# Antibody mutations against the SOS cell division inhibitor of Marinobacter

An aspartate, set in a helix crowded with other acidic residues, marks the site where an antibody Fv is modelled on the SOS cell division inhibitor of Marinobacter. Every structure and binding effect described here is computed, and none is measured.

Target sequence: MANPENLLSDLDQLQDELALALDNQDWERLGQLNARVRPTVEPLMAELEQGRLDATLVRERLEALNRFVAEADAAAVKARDEAKASLKGVSQNRNAAKTYQNVSSNRQR

Starting Fv: VH: EVQLVESGGGLVQPGGSLRLSCSASGFSFQFHHMHWVRQVPGKGLVWISFTWLSGGTTAYADSVRGRFIISRDNAKNTLYLEMNNLRGEDTAVYYCARDLLSRHDWGQGTLVTVSS VL: DIQLTQSPDSLAVSLGERATINCKSSQSLYSSGYRRNRLNWYQQRPGQPPRLLIHWASNRASGVPDRFSGSGFGTDFTLTITSLQAEDVAIYYCQQSLQMPRTFGQGTKLEIK

The two are predicted to dock like this:
């Protein structure tokens, strides 16, 4: 059984990989990593509910994820807008927008 | 290109204080854990402190707890180590390191010498 | 705290031969959530900062030659250098990234025989 410190380390590892994917503008990798957020956070929330984890530690990490998602969304929107200007086509923007919307929609879950 | 540049090392008397800085560039500093690791010349690597992304969560090795204070300024992309009540055993090269997870970069180090 | 013990403390190997360095952890480094062993290997040449060789016990870092490989699971890990080169003279450290504080092995000095 993983202890609460191991669960925090799993989230920290995920945050590190998310940050590197954003630095590299690797939108596909960001989408893949974003799918791991919920499975990584849920065990932490369970430990928090049971009183085995300091709420301050979890809140700080969730706040950092919120800031990250906001920055990633802004970067994705900017990349989509630049691609739209370059391609001058609705069908190309639909493909790019679907990629960006996947990143954006994960924030709402 | 990730760069980490430590500064602020030097000679200090026992009981004295010193403040190290680490300037970071080439990555989104605010989204990475930052660490200080030291190495006594001729000896192994010893982790001494960590600060999380916002600076709200910190951790220290027992040997420095209560004497050293890690902090970060995300607006300036700078990591700090305030070292107080220095002892001879604190003599080492101090490295700034990013993450220490599955990817990490290290600075070149800054030497701190604690001697009468 | 997780303690890491390397063996041997020093090792002399002929050019072109195989060097094997072991790292034993006081606790399992396997993360079931990430399905990875959280063990890194570093090379430190004289006068230089550490350089990452291997992460997740067996994944070579970018730019690291194929002659470096890592293996192991749980508490027992091995770094292998299969065709030793003169530039491989260094001190090698294992490090765990499962928990804070991050901890290092005591180091293994590799020399040419």
């Amino acid at each position: 059984m993983a202890n609460p410190e191991n669960l925090l380390s799993d989230l920290d590892q995920l945050q590190d990989e998310l940050a590197l994917a954003l630095d590299n503008q690797d939108w596909e990798r960001l989408g893949q990593l974003n799918a791991r957020v919920r499975p990584t956070v849920e065990p932490l929330m369970a430990e928090l509910e049971q009183g085995r984890l300091d709420a301050t530690l979890v809140r700080e990490r969730l706040e950092a994820l919120n800031r990250f998602v906001a920055e990633a969304d802004a970067a994705a929107v900017k990349a989509r807008d630049e691609a739209k200007a370059s391609l001058k086509g609705v069908s190309q923007n639909r493909n790019a927008a679907k990629t960006y919307q996947n990143v954006s929609s994960n924030r709402q879950r | 290109e990730v760069q980490l540049v430590e500064s602020g090392g030097g000679l200090v008397q026992p009981g004295g204080s010193l403040r190290l800085s680490c300037s970071a560039s080439g990555f989104s500093f605010q989204f990475h854990h930052m660490h200080w690791v030291r190495q006594v010349p001729g000896k192994g690597l010893v982790w001494i402190s960590f600060t999380w992304l916002s600076g709200g969560t910190t951790a220290y090795a027992d040997s420095v707890r209560g004497r050293f204070i890690i902090s970060r300024d995300n607006a300036k992309n700078t990591l700090y180590l305030e070292m107080n009540n220095l002892r001879g055993e604190d003599t080492a090269v101090y490295y700034c390191a990013r993450d220490l997870l599955s990817r990490h970069d290290w600075g070149q180090g800054t030497l701190v010498t604690v001697s009468s | 705290d997780i303690q890491l013990t390397q063996s041997p403390d020093s090792l002399a190997v002929s050019l072109g031969e195989r060097a094997t360095i072991n790292c034993k952890s006081s606790q399992s480094l396997y993360s079931s959530g990430y399905r990875r062993n959280r063990l890194n290997w570093y090379q430190q040449r004289p006068g230089q900062p550490p350089r990452l060789l291997i992460h997740w016990a067996s994944n070579r870092a970018s730019g690291v030659p194929d002659r470096f490989s890592g293996s192991g699971f749980g508490t027992d890990f091995t770094l292998t250098i299969t065709s030793l080169q003169a530039e491989d003279v260094a001190i090698y450290y294992c490090q765990q990234s499962l928990q804070m504080p991050r901890t290092f092995g005591q180091g293994t000095k590799l020399e040419i025989k």

That aspartate is Asp16, and it initially lies near the like charge of heavy Asp99. Antibody residues are labelled heavy or light, and unlabelled residues belong to the target. Numbering is sequential along each chain. Each mutant is built from and compared with the incumbent, the best design so far, and replaces it only after a predicted gain.

## Heavy Thr57 to Val

Problem: Heavy Thr57, in CDR-H2, hydrogen-bonds to Glu60. What happens when Val replaces it?

Solution: Predicted affinity holds steady. Val rests against Glu60, suggesting that the hydroxyl is dispensable.

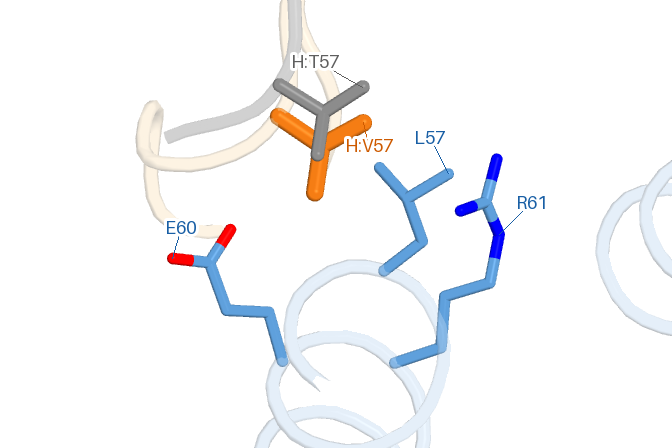
Heavy Thr57 to Val near Leu57, Glu60 and Arg61, with the old side chain gray, the new one orange and target residues blue. The close-ups each come from a single predicted structure, whose polar contacts are dashed; the description keeps to bonds found in a majority of the models.

## Heavy Gly56 to Ala, light Tyr34 to Lys

Problem: Heavy Gly56 grazes Glu60, while light Tyr34, in CDR-L1, contacts Asp10, Gln13 and Arg36 and hydrogen-bonds to Glu17. How do Ala and Lys, respectively, fare?

Solution: The pair brings a predicted loss. The mutant cannot be placed reliably on the target, so contacts offer no explanation.

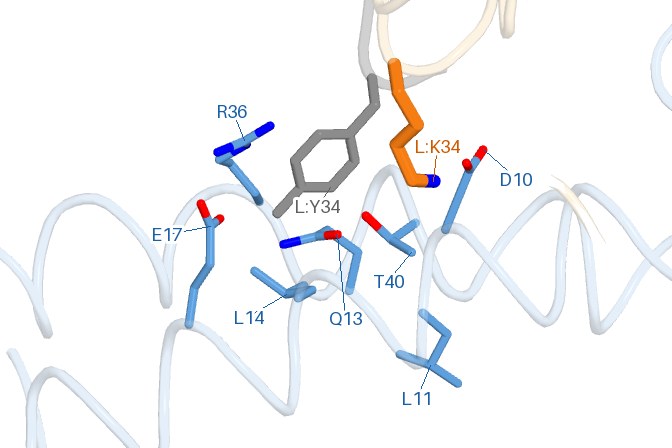
Light Tyr34 to Lys, overlaid on the incumbent's pose near Asp10, Glu17 and Arg36.

## Heavy Phe31 to Tyr, light Tyr34 to Phe

Problem: Heavy Phe31, in CDR-H1, lies against Arg67, Phe68 and Glu71. What if it gains a hydroxyl while light Tyr34, bonded to Glu17, loses one?

Solution: Predicted affinity falls sharply. The binding geometry is uncertain, and either mutation could be responsible.

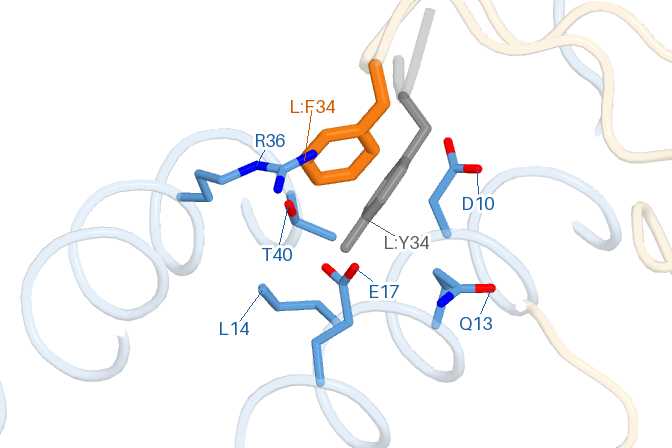
Light Tyr34 to Phe, overlaid on the incumbent's pose near Gln13, Glu17 and Arg36.

## Light Gln99 to Ser, light Met100 to Phe

Problem: In CDR-L3, light Gln99 brushes Glu5 and Ser9, and light Met100 has no lasting target contact. What do Ser and Phe do here?

Solution: The prediction is essentially unchanged. Neither newcomer engages the target consistently, so both positions seem peripheral.

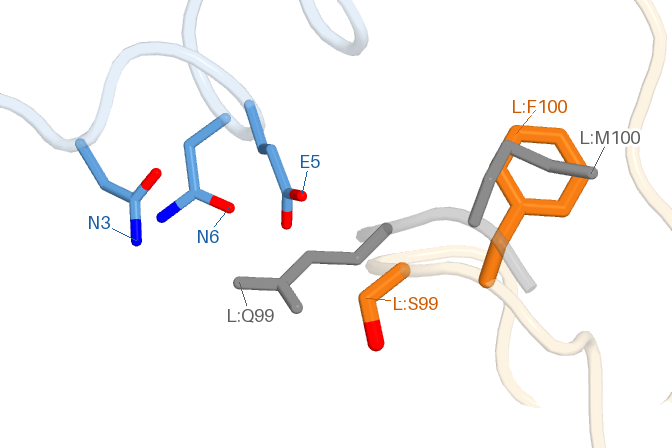
Light Gln99 to Ser and light Met100 to Phe near Glu5 and Asn6.

## Heavy Trp52 to Tyr, light Tyr34 to Gln

Problem: Heavy Trp52 hydrogen-bonds to Asp12 and contacts Arg61 and Ala64; light Tyr34 spans Asp10, Gln13, Glu17 and Arg36. How do Tyr and Gln compare?

Solution: A predicted gain makes this mutant the incumbent. Heavy Tyr52 lies against Glu60, Arg61 and Ala64, while light Gln34 hydrogen-bonds to Arg36 and the Asp10 backbone. An amide, both donor and acceptor, may suit that polar patch, but the credit cannot be divided.

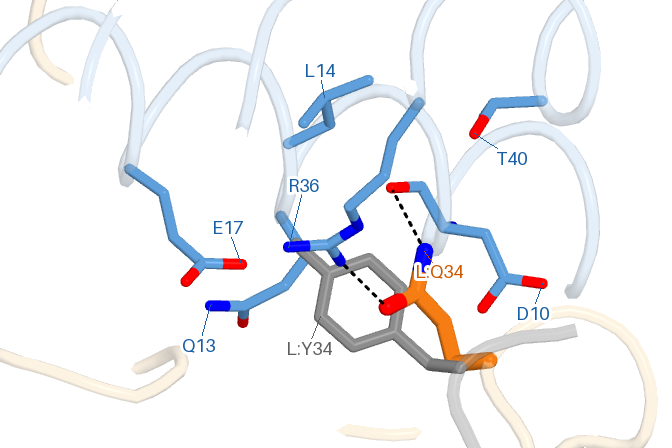
Light Tyr34 to Gln near Asp10, Gln13 and Arg36.

## Heavy His32 to Leu

Problem: Heavy His32 touches Ala19 and hydrogen-bonds to Asp23. What follows from a nonpolar Leu?

Solution: Predicted affinity stays level. Leu only skims Asp16 and Ala19, but heavy Leu100 and heavy Leu101 make new contacts with Asp16, perhaps compensating.

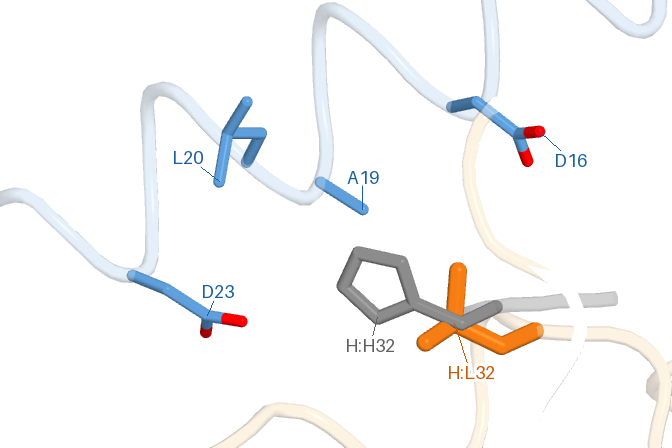
Heavy His32 to Leu near Asp16, Ala19 and Asp23.

## Heavy Ser54 to Thr

Problem: Heavy Ser54 hydrogen-bonds to Glu60. What does Thr's extra methyl do?

Solution: Predicted affinity rises, and Thr is carried forward. It keeps the bond and also nestles against Glu60, probably adding buried surface without sacrificing the polar contact.

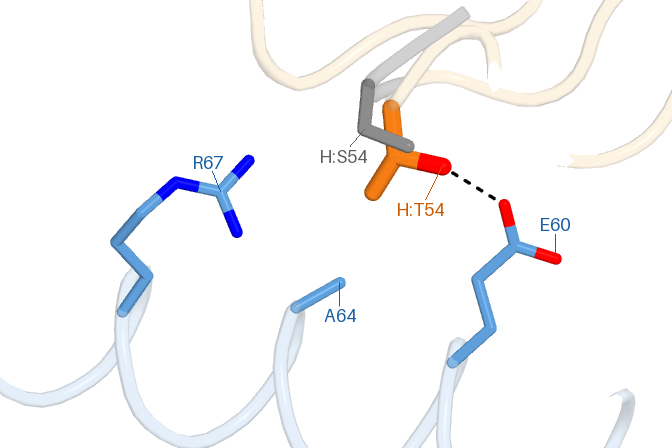
Heavy Ser54 to Thr near Glu60 and Ala64.

## Heavy Leu101 to Lys, light Ser31 to Lys

Problem: Heavy Leu101, in CDR-H3, contacts Asp12 and Gln13, and light Ser31 hydrogen-bonds to Asp10. What if both become Lys?

Solution: The result is a predicted loss. Heavy Lys101 forms a salt bridge with Asp16 and light Lys31 bonds to Ser9, but heavy Ser102 loses hydrogen bonds to Gln13 and Asp16, and light Gln34 loses its bond to Asp10. That disruption may outweigh the added attraction.

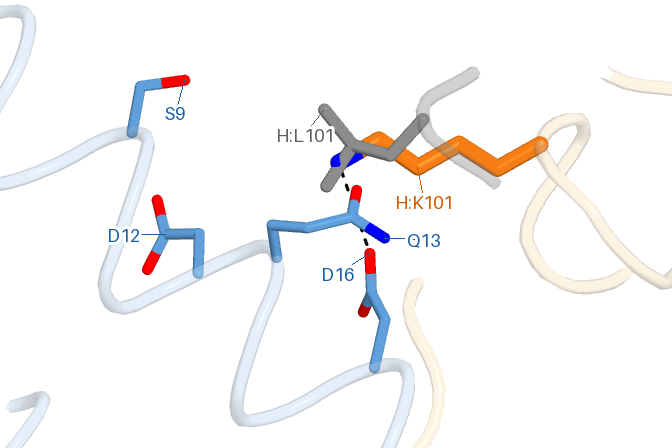
Heavy Leu101 to Lys near Asp12, Gln13 and Asp16.

## Heavy Leu53 to Val, heavy Asp99 to Gln

Problem: Heavy Leu53 sits against Gln15 and Ala64, and heavy Asp99 against Asp16. What comes of a shorter Val and a neutral Gln?

Solution: There is no clear predicted change. Both make only glancing contact, so relief from charge repulsion may offset looser packing.

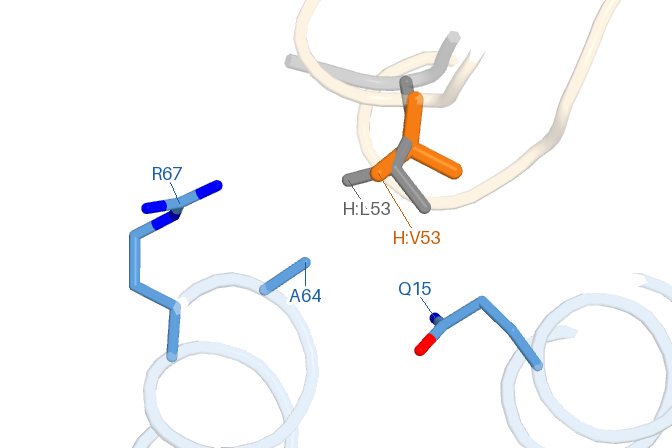
Heavy Leu53 to Val near Gln15 and Ala64.

## Light Leu98 to Ile

Problem: Light Leu98 hydrogen-bonds to Ser9 through its backbone. How does Ile compare?

Solution: Predicted affinity is about the same. The bond survives, presumably because it does not involve the side chain.

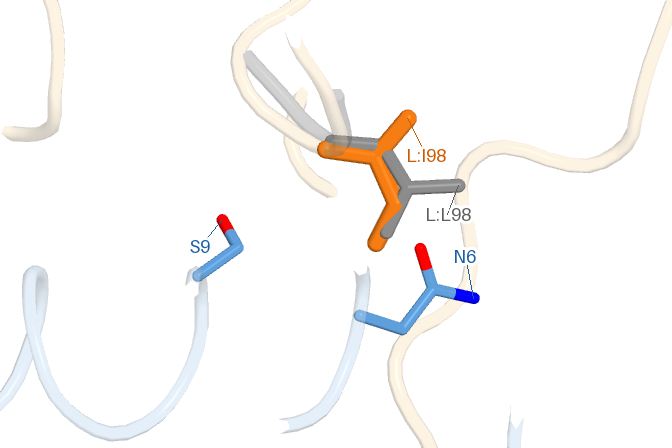
Light Leu98 to Ile near Asn6 and Ser9.

## Heavy Tyr52 to Arg

Problem: Heavy Tyr52 contacts Asp12, Glu60, Arg61 and Ala64. How does Arg fare among these mixed charges?

Solution: A large predicted loss follows. Arg pairs with Asp12 but sits near the positive Arg61, while heavy Thr54 loses Glu60 and heavy Leu53 loses Ala64. Repulsion and a displaced loop are plausible causes.

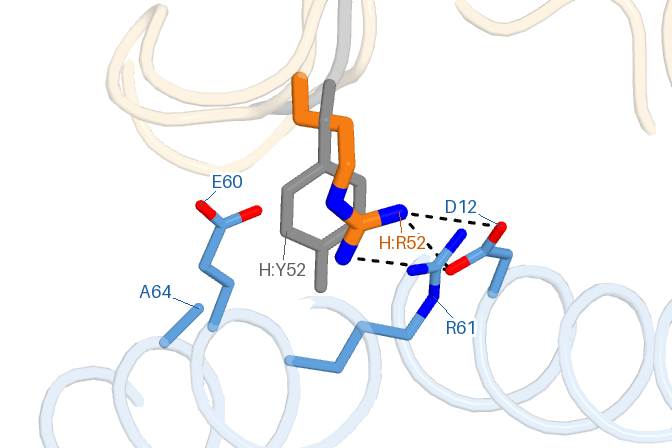
Heavy Tyr52 to Arg near Asp12, Glu60 and Arg61.

## Heavy His33 to Lys

Problem: Heavy His33 rests on Asp12. What happens with a longer, positively charged Lys?

Solution: This is a predicted gain, and Lys joins the incumbent. It forms a salt bridge with Asp16 and may also temper the negative charge of heavy Asp99. Heavy Phe31 and heavy Thr54 gain contacts with Leu22 and Ala64, respectively, though some CDR-H3 contacts go.

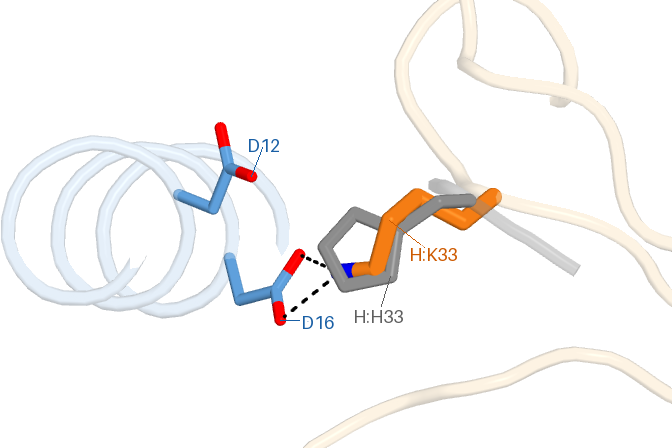
Heavy His33 to Lys near Asp12 and Asp16.

## Heavy Leu101 to Tyr

Problem: Heavy Leu101 now touches Asp16 and Glu17. What does a Tyr ring change?

Solution: Predicted affinity hardly moves. Tyr keeps both contacts and reaches Gln13, so there is apparently room for bulk but little reward.

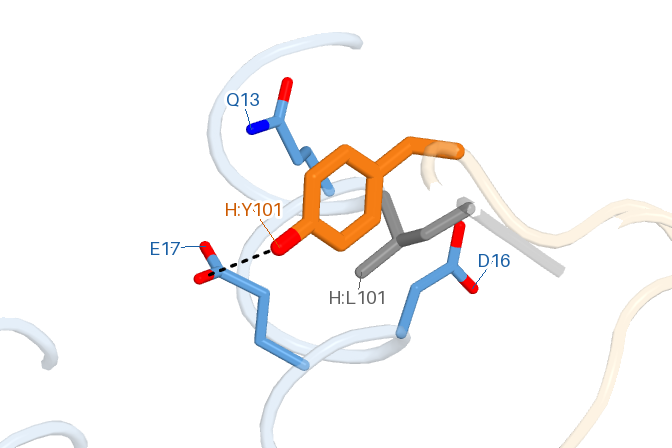
Heavy Leu101 to Tyr near Gln13, Asp16 and Glu17.

## Heavy Leu100 to Val, light Met100 to Phe

Problem: Heavy Leu100 lies against Asp16 and Leu20, whereas light Met100 has no regular partner. How do Val and Phe perform?

Solution: The predicted effect is neutral. Val retains both contacts and Phe remains unengaged, suggesting that a smaller aliphatic group suffices beside Leu20.

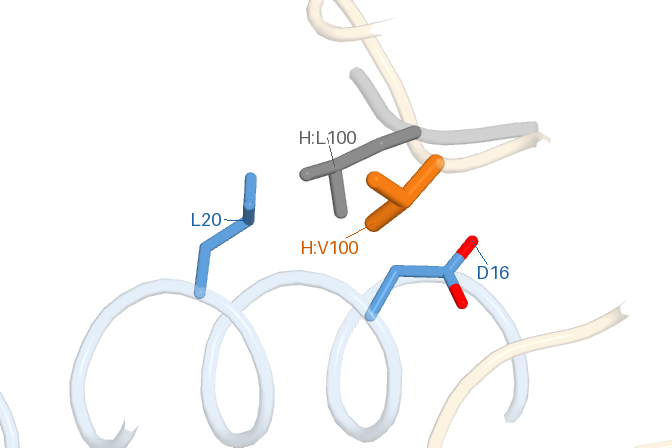
Heavy Leu100 to Val near Asp16 and Leu20.

## Heavy Ser28 to Gly, heavy Tyr52 to Phe

Problem: Heavy Ser28 bonds to Asp23 through backbone and side chain, and heavy Tyr52 contacts Glu60, Arg61 and Ala64. What if Gly and Phe remove both hydroxyls?

Solution: Predicted affinity falls steeply. Gly keeps only the backbone bond. Phe preserves the ring's contacts, yet heavy Leu53 and heavy Thr54 both lose Ala64. Either hydroxyl might help seat the antibody.

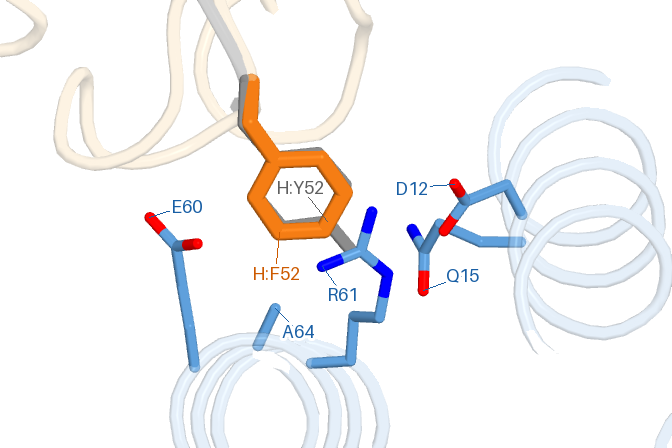
Heavy Tyr52 to Phe near Glu60, Arg61 and Ala64.

## Heavy Arg98 to Phe

Problem: Heavy Arg98 forms a salt bridge with Asp23. What is the effect of Phe?

Solution: Predicted affinity falls. Phe finds no stable target contact, and the missing charge pair is the likely cost.

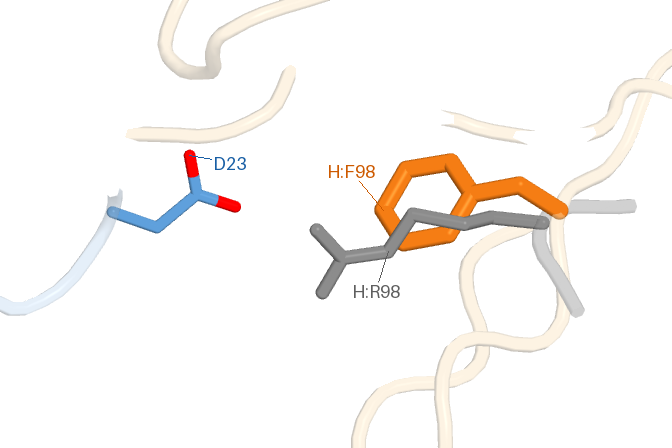
Heavy Arg98 to Phe near Asp23.

## Heavy Leu53 to Tyr

Problem: Heavy Leu53 fits against Gln15 and Ala64. What does the larger Tyr do there?

Solution: The predicted loss is large. Tyr keeps those contacts and hydrogen-bonds to Asp16 and the Asp12 backbone, but heavy Ser28 loses both bonds to Asp23 and heavy His32 leaves Ala19. The ring may pry CDR-H1 away from the target.

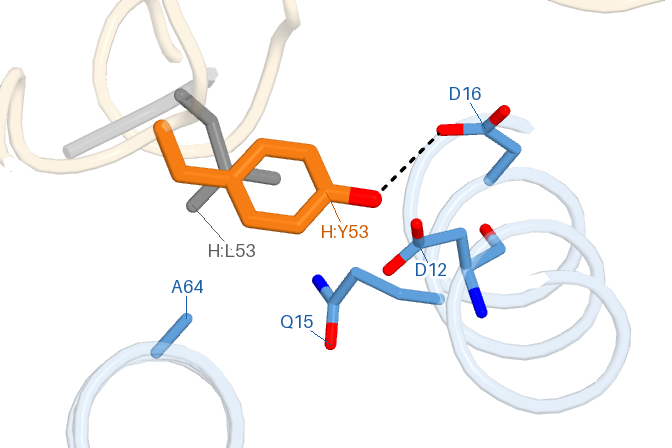
Heavy Leu53 to Tyr near Asp12, Gln15, Asp16 and Ala64.

## Heavy Leu53 to Ile, heavy Gly55 to Ala

Problem: Heavy Leu53 contacts Gln15 and Ala64, and heavy Gly55 just reaches Glu60. How do Ile and Ala fare together?

Solution: Predicted affinity falls markedly. Ile retains its partners, Ala has no consistent one, and heavy Thr54 no longer presses on Glu60. Since the similarly branched Val appears tolerated at heavy 53, the loop may need glycine's flexibility, though neither mutation is tested alone.

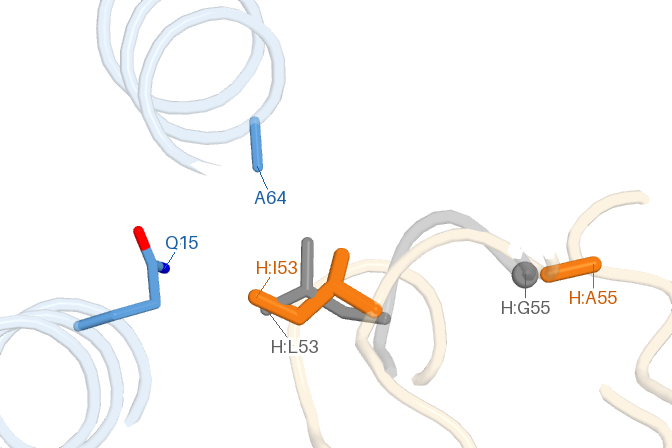
Heavy Leu53 to Ile and heavy Gly55 to Ala near Gln15 and Ala64.

## The final design

The best design combines heavy His33 to Lys, heavy Trp52 to Tyr, heavy Ser54 to Thr and light Tyr34 to Gln. It shows a large predicted gain over the start, with a confidently modelled interface.

Final Fv: VH: EVQLVESGGGLVQPGGSLRLSCSASGFSFQFHKMHWVRQVPGKGLVWISFTYLTGGTTAYADSVRGRFIISRDNAKNTLYLEMNNLRGEDTAVYYCARDLLSRHDWGQGTLVTVSS VL: DIQLTQSPDSLAVSLGERATINCKSSQSLYSSGQRRNRLNWYQQRPGQPPRLLIHWASNRASGVPDRFSGSGFGTDFTLTITSLQAEDVAIYYCQQSLQMPRTFGQGTKLEIK

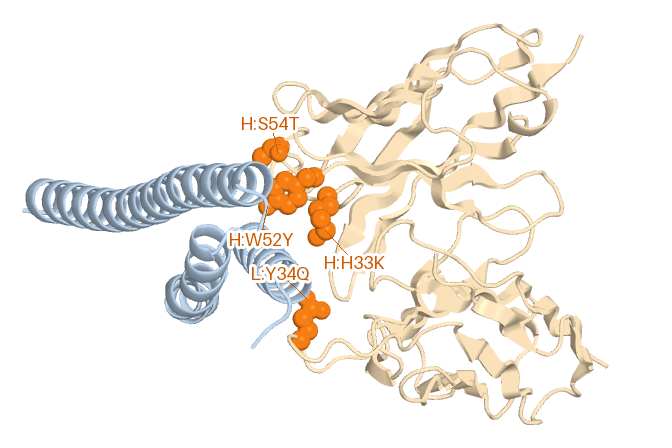
The final complex, with the target pale blue, the antibody pale orange and side chains that differ from the start as orange spheres.

## What this target wants

The predictions favor positive charge at particular places: heavy Lys33 opposite Asp16, and heavy Arg98 opposite Asp23, which also takes hydrogen bonds from heavy Ser28 and heavy His32. Around Glu60, Arg61 and Ala64, they favor Tyr at heavy 52, a modest aliphatic side chain at heavy 53 and Thr at heavy 54. Heavy Phe31 covers Leu22, Arg67, Phe68 and Glu71, while light Gln34 supplies an amide that ends up bonded to Gln13 and the Ser9 backbone.

The predictions disfavor Arg at heavy 52, Tyr at heavy 53 and Phe at heavy 98. Paired mutations also suggest caution about replacing heavy Gly55 or Gly56, or removing the hydroxyls at heavy 28 and 52. Even on this acidic surface, a new salt bridge or hydrogen bond can come with a predicted loss when established contacts give way.